Q: The target is translocon-associated protein subunit beta, from jawed vertebrates: MKLLLLVFLGVFSSVHCEEGARLLASKALLNRYAVEGRDLTLQYNIYNVGSSAALDVELSDDSFPPEDFGIVSGMLNVKWDRIAPASNVSHTVVLRPLKAGYFNFTSATITYLVQEGGQVVVGFTSAPGQGGILAQREFDRRFSPHFVSNLEFTLTPNFHNWE
The starting minibinder is: SFEEMLKALKKALEYVKQNPLSKEQHKQLFLLFKDYMIDNGASEDDIKELEKIYEENKDKGDLVAIKMLEYHIDWAKRDQKKMDKKYGLFPNQ

A model of the two together, with the target as the first chain:
Amino acid sequence: MKLLLLVFLGVFSSVHCEEGARLLASKALLNRYAVEGRDLTLQYNIYNVGSSAALDVELSDDSFPPEDFGIVSGMLNVKWDRIAPASNVSHTVVLRPLKAGYFNFTSATITYLVQEGGQVVVGFTSAPGQGGILAQREFDRRFSPHFVSNLEFTLTPNFHNWE
Amino acid sequence: SFEEMLKALKKALEYVKQNPLSKEQHKQLFLLFKDYMIDNGASEDDIKELEKIYEENKDKGDLVAIKMLEYHIDWAKRDQKKMDKKYGLFPNQ
Repeated sequence: MKLLLLVFLGVFSSVHCEEGARLLASKALLNRYAVEGRDLTLQYNIYNVGSSAALDVELSDDSFPPEDFGIVSGMLNVKWDRIAPASNVSHTVVLRPLKAGYFNFTSATITYLVQEGGQVVVGFTSAPGQGGILAQREFDRRFSPHFVSNLEFTLTPNFHNWE
Repeated sequence: SFEEMLKALKKALEYVKQNPLSKEQHKQLFLLFKDYMIDNGASEDDIKELEKIYEENKDKGDLVAIKMLEYHIDWAKRDQKKMDKKYGLFPNQ
């Protein structure tokens, strides 16, 4: 009885020690289009799916060079002292693209400690993927209210708004 | 936005079914749709189809406006799919 209990506890403890902190991270764009000169909203989410807290968590995204993107709000480098097990944190950044053209939206890097004084673990967010940054002039032309108002005027020239 | 334009086109379609238009209004609709399509890179075949609809129906009362509106709604949906494929971020892929 006591010897079998000690062996069972030893095996059980070994299984539990194999799972520490483990972060899953995502990077998402919240706009339908990226447009030169207009706000582009990024959202990062980090979830600790492990059994212990992640320590000294750092998110870093260097895929947005300052010559190509202005920062309207938020930061591209963020720290959390601790992310508890089964916890989720999020961070929002608003950028403003400075140039139109083709762009590949890549992963951000996360780093963290599984335990105090341990080795740094390196991970990556999901990547939003390939896309394009639409020129402001083209966006304004295509999504301007002028077409709708011209349609209304053509059908009802003495009536600016129709039901 | 595309949704606002589509809503306006569908509203215009219902309006034309209930309210007579002049031949001049039919011509102005044709020019409005043609100019918008050209400005947004419509193919020659797409523009010729709009021209064909106008010419074949211009003496059929308001049917010409109905057919042009139905065509432009279809073309606008196809153009929006092209825009989303080239520039779309939502949902992100």
Where do they meet?

A: The site combines a hydrophobic helical stretch of the target (F147, V148, L151, L155), the nearby R141 and R142, and a strand-and-loop patch around R32 and Y33. All structures and changes in binding here are computed, not measured. Mutations are always in the binder, and the contact partners named are the target's.

Q: What does Q28R/L69V do? Q28 grazes T154, and L69 has no steady contact.

A: It ranks about the same, so the start remains the baseline. Arginine also just grazes T154, and valine finds no partner.

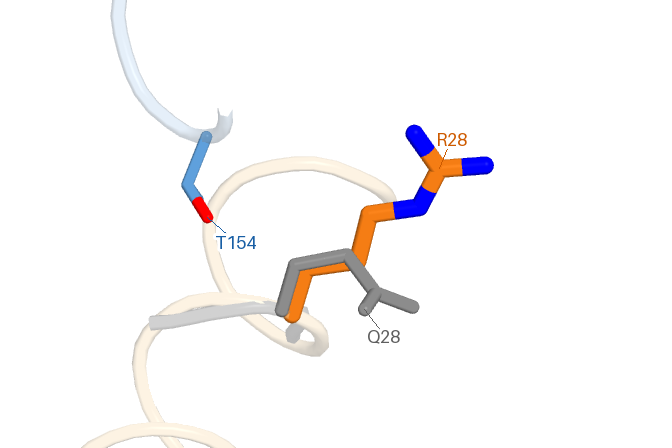
Q28R beside target T154, with the old side chain gray, the new one orange and target residues blue. In every panel, a dashed line is a polar contact in that particular model; the description keeps to bonds found in a majority of the models.

Q: And K11N/L32F/D39W? K11 contacts W162 and E163, L32 packs against F147, N150 and L151, and D39's backbone hydrogen-bonds to R141.

A: This variant ranks worse. The two aromatics keep their partners, but asparagine loses lysine's, perhaps for lack of reach. Binder L21, Q25 and F33 each lose a contact too.

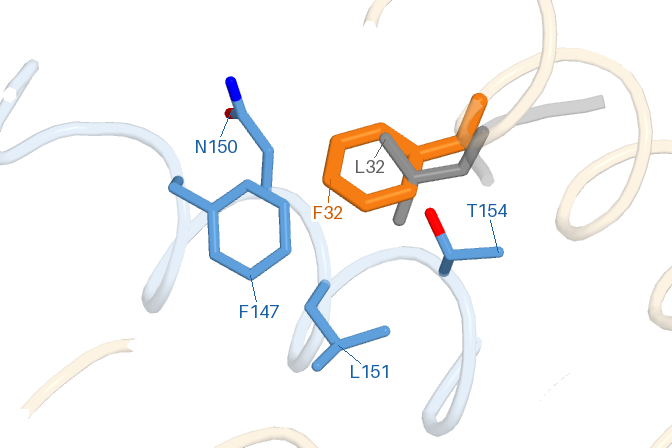
L32F with target F147, N150 and L151.

Q: How about E3Q/K11S/L29Y/N92D? E3 forms a salt bridge with R32, K11 reaches W162 and E163, binder L29 rests on T154 and L155, and N92 has no steady partner.

A: It ranks lower, and its placement on the target is too uncertain to read contacts from. Losing a charge pair or crowding in a tyrosine could each contribute.

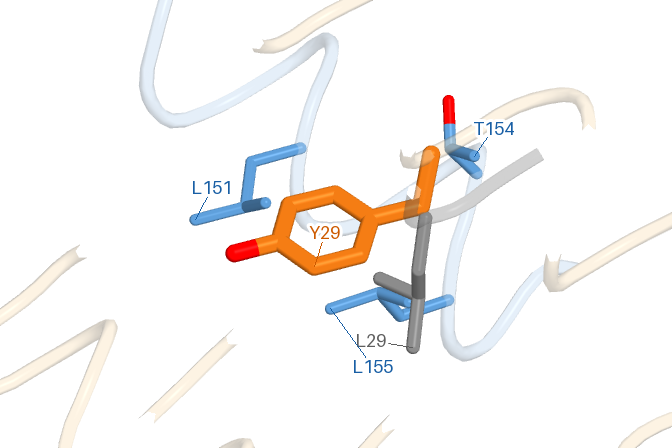
L29Y with target L151, T154 and L155.

Q: What about L89Q/F90N? L89 nestles among target L29, N31 through A34 and F105, and pairs backbones with R32. F90 brushes N31 and R32.

A: The ranking is essentially unchanged, and the baseline stays. Glutamine packs less widely, but keeps the backbone pairing and hydrogen-bonds to target L29's backbone, which may compensate. Asparagine only skims P128.

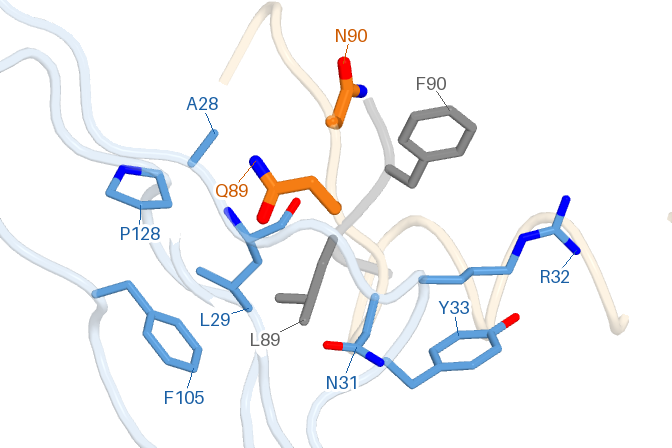
L89Q/F90N with target L29, N31, R32 and P128.

Q: Take Q28R/K86E/F90N. The old residues lightly touch T154, G131/G132 and N31/R32, respectively.

A: The variant is superior by the score and becomes the baseline. All three still touch only lightly, so contacts don't explain the gain. K86E is the one untried mutation, but it is not tested alone.

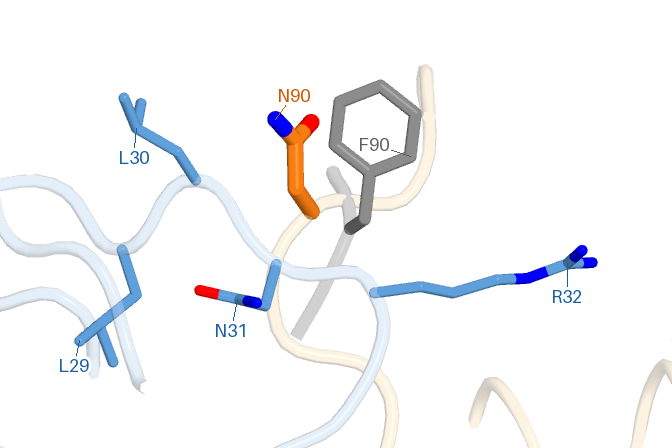
F90N with target L29, L30, N31 and R32.

Q: What of Y15Q/Q25Y/R28D/D39K? Y15 lies on L155 and T156, Q25 hydrogen-bonds to the backbone of T154 and L155, R28 grazes T154, and D39 leans on R141.

A: These are predicted to destabilize the complex. Aspartate still grazes T154 and lysine's backbone bonds to R141, but position 15 loses its packing and position 25 its hydrogen bonds, probably loosening the hold around L155.

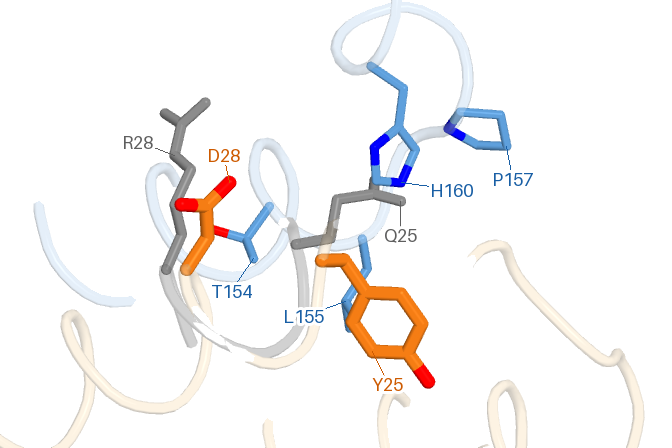
Q25Y/R28D with target T154, L155 and P157.

Q: And E4M/D39F/L89I? E4 skims V148, D39 leans on R141, and L89 occupies the patch around R32.

A: It ranks worse. All three keep their partners, although binder A12 loses W162. The cause is unclear, but every variant replacing D39 has fallen back, perhaps because an acid suits the nearby target arginines.

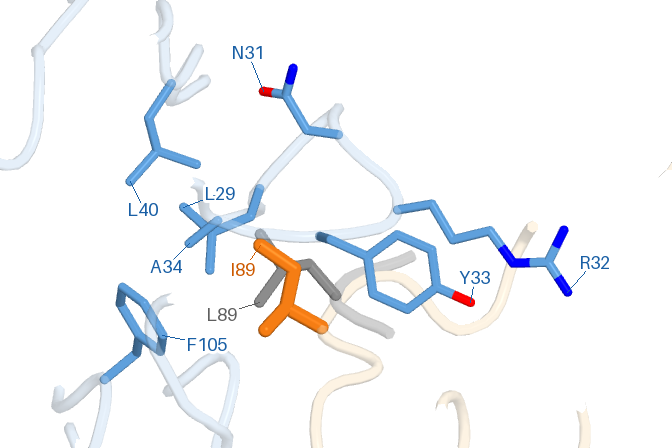
L89I with target L29, R32, Y33 and F105.

Q: How does L9S/R28Q/F33E fare? L9 packs against F147, R28 grazes T154, and binder F33 covers F147 and L151.

A: It is inferior by the score. Glutamine still grazes T154, but serine hardly reaches F147 and glutamate has no steady contact. Polar side chains are probably poor cover for this oily surface.

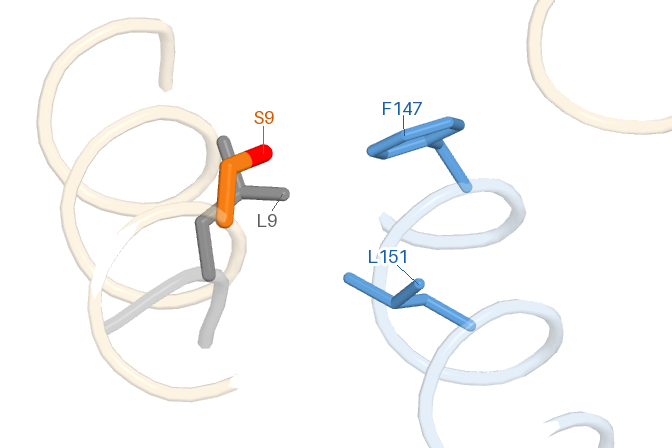
L9S with target F147 and L151.

Q: What about E4R/N40H? E4 skims V148, while N40 packs and hydrogen-bonds with R142.

A: It ranks level with the baseline, which stays. Arginine skims V148 too, and histidine preserves asparagine's interactions while adding a bond to R142's backbone. Another hydrogen bond need not bring a gain.

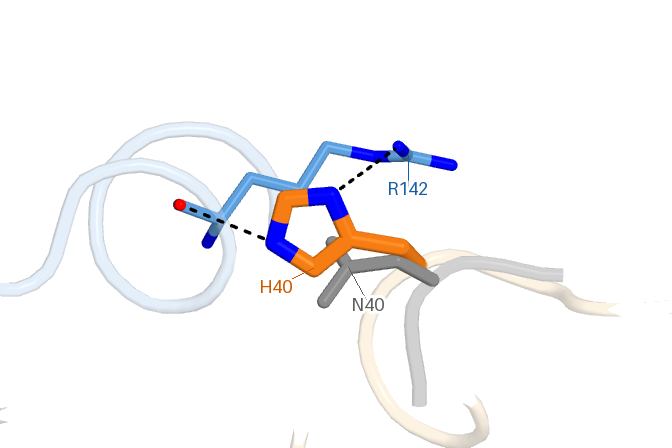
N40H with target R142.

Q: And K7S/A76V, where neither old residue has a steady target contact?

A: That ranks higher and is carried forward. The new residues have none either, but binder F2 now packs against Y33 and F143, and L9 gains L151, while contacts with W162 and T156 fade. The mutations may subtly shift how the first helix sits.

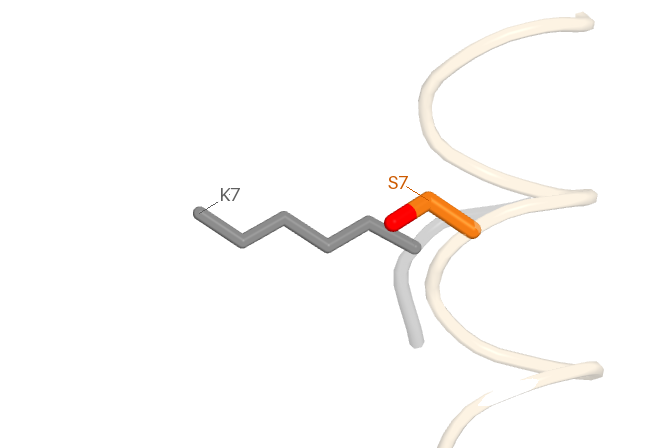
K7S, with no target residue close enough to draw.

Q: What happens with E3R/L9M? E3 pairs with R32, and L9 touches F147 and L151.

A: The variant ranks lower. The salt bridge disappears, methionine keeps only F147, and binder F2 slips off Y33. Like charges near R32 and reduced packing are both plausible costs.

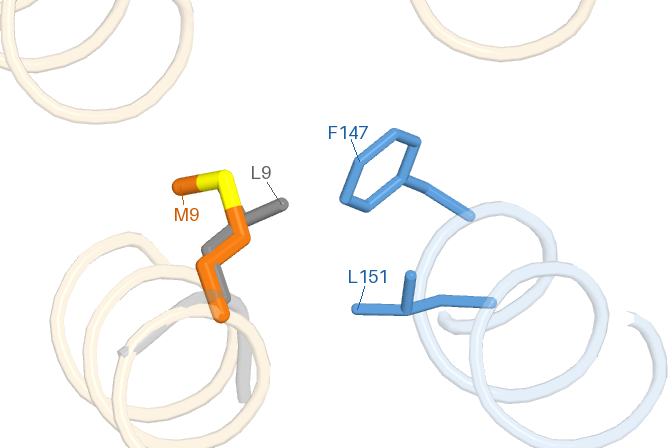
L9M with target F147 and L151.

Q: Consider A12Y/Y15W/Q25H/M83Y. A12 sits against L151, Y15 against L155, Q25 bonds to the backbone of T154 and T156, and M83 packs on Y33, L134 and R142.

A: It ranks far worse. Both new tyrosines gain partners and tryptophan stays on L155, but positions 15 and 25 lose their hydrogen bonds, with histidine resting on P157 instead. Binder F2 and Y87 lose Y33, suggesting that the added bulk disturbs the fit.

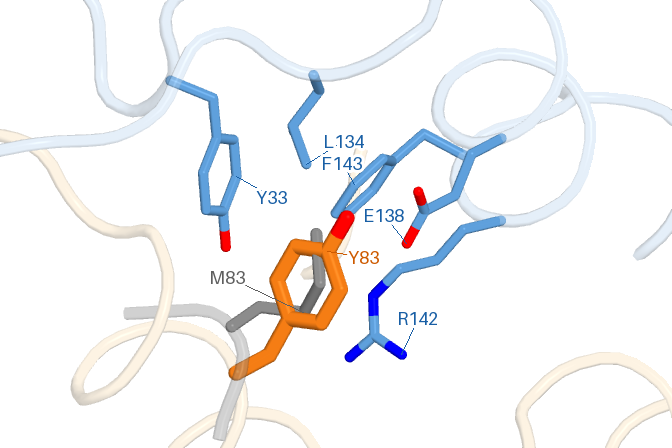
M83Y with target Y33, L134, R142 and F143.

Q: And K10E/R28Q/L69V/K81E? Only R28 has a steady contact, now with F159.

A: This one is inferior by the score. Glutamine loses F159 and merely brushes T154, while the others still have no partner. Binder F2, Y36 and Y87 each shed a contact, so the effect may be partly indirect.

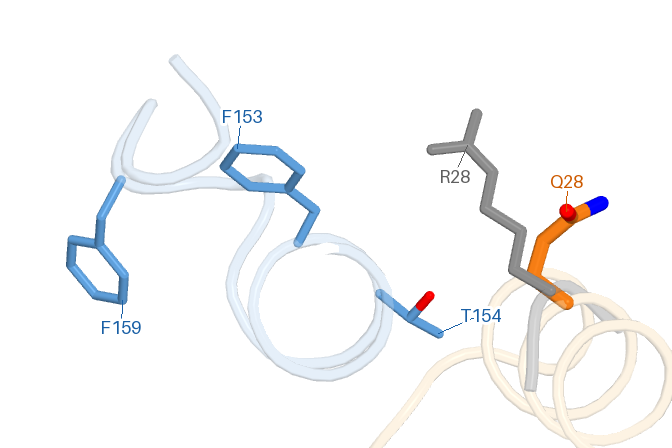
R28Q with target T154 and F159.

Q: What about A8S/N90D? A8 packs against V148, and N90 now hydrogen-bonds to N31's backbone.

A: The pair is predicted to destabilize the complex. Serine keeps V148 but brings a hydroxyl to a hydrophobic contact. Aspartate, lacking asparagine's donor group, loses the N31 bond. Either could be responsible.

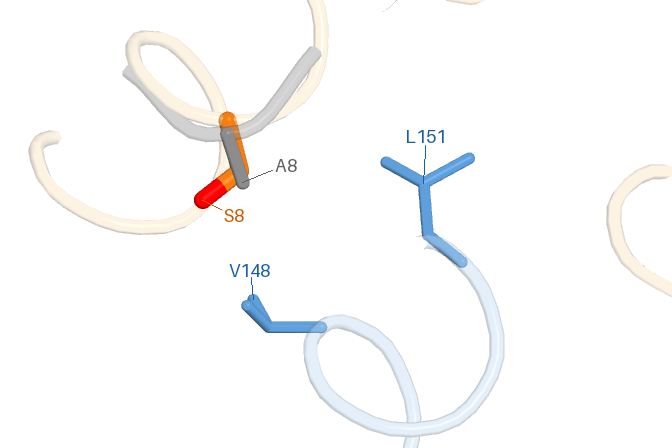
A8S with target V148 and L151.

Q: How about F2H/A8L/R28V/D79E? F2 packs on Y33 and F143, A8 on V148 and R28 on F159, while D79 forms a salt bridge with R142.

A: It ranks far lower. Histidine adds a hydrogen bond to Y33, valine moves to T154, and glutamate keeps the bridge. Leucine reaches L151 as binder L9 and A12 lose it, so it may wedge the helices apart.

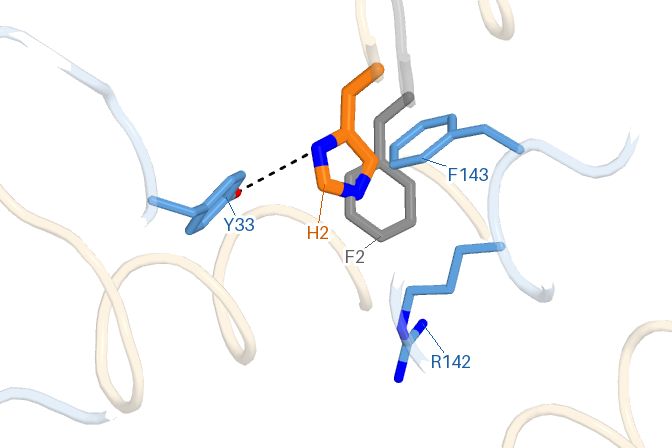
F2H with target Y33 and F143.

Q: And A12N/L21P/L89N? A12 touches L151, L21 touches L155, and L89 sits in the R32 patch.

A: The variant ranks worse. N12 and proline both contact L155, but binder Y15 loses it. N89 trades much of its packing for hydrogen bonds. Since glutamine was tolerated there, polarity at 89 is an incomplete explanation, and crowding at 12 may contribute.

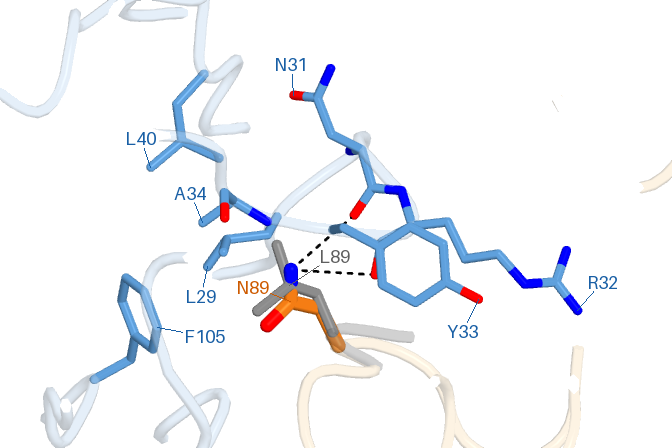
L89N with target L29, N31 and R32.

Q: What does M5L/D62N/Q80E/P91Q do? M5 packs against F147, Q80 now only brushes R32 and Y33, and the others have no steady partner.

A: It is predicted to stabilize the complex and becomes the baseline. Leucine keeps F147, positions 62 and 91 stay free, and glutamate forms a salt bridge with R32. That charge pair is a likely contributor, though no variant isolates it.

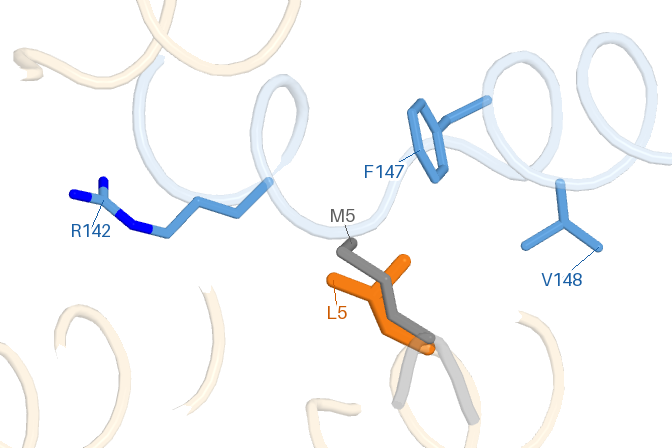
M5L with target R142, F147 and V148.

Q: And S1T/K11Q/D84E? S1 grazes F143, K11 grazes E163, and D84 has a salt bridge to R32 and a hydrogen bond to Y33.

A: It ranks lower. Threonine still grazes F143, glutamine loses E163, and glutamate keeps both bonds while adding packing on Y33. These small differences don't clearly explain the drop.

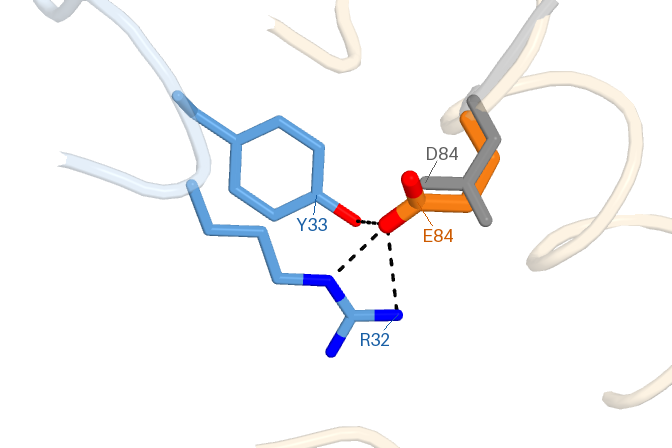
D84E with target R32 and Y33.

Q: Which design is best overall?

A: The one carrying M5L/K7S/Q28R/D62N/A76V/Q80E/K86E/F90N/P91Q. It ranks far better than the start, with a confidently predicted interface: SFEELLSALKKALEYVKQNPLSKEQHKRLFLLFKDYMIDNGASEDDIKELEKIYEENKDKGNLVAIKMLEYHIDWVKRDEKKMDKEYGLNQNQ

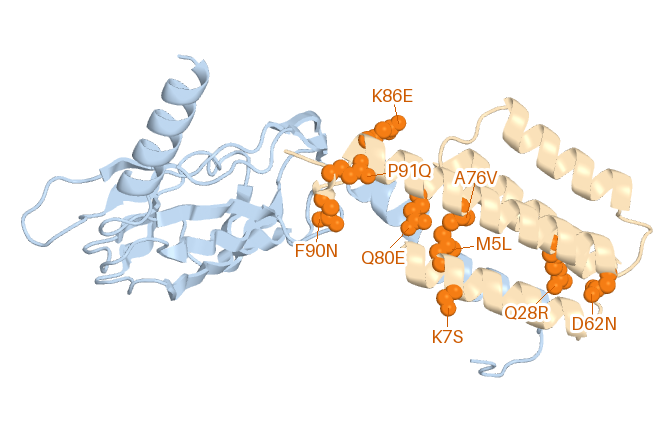
The final complex, with the target pale blue, the binder pale orange and side chains that differ from the start as orange spheres.

Q: What does this target want from a binder?

A: The predictions favor hydrophobic cover for the target's F147–L155 stretch, supplied by binder L5, L9, Y15, L21, L29, L32, F33 and Y36. Small alanines suit positions 8 and 12, and glutamine at 25 bonds to the target's backbone.

They also favor acids facing the target's arginines: binder D79 at R142, and E80 and D84 at R32. Binder F2, M83 and Y87 pack around target Y33, while L89 adds packing and a backbone pairing with R32.

Because mutations come in groups, the cautions are tentative. The predictions discourage bulk at binder positions 8 and 12, polar residues at 9 and 33, rings at 25, a positive charge at 3, and replacing K11, R28 or D39. Extra contacts alone do not reliably raise the ranking.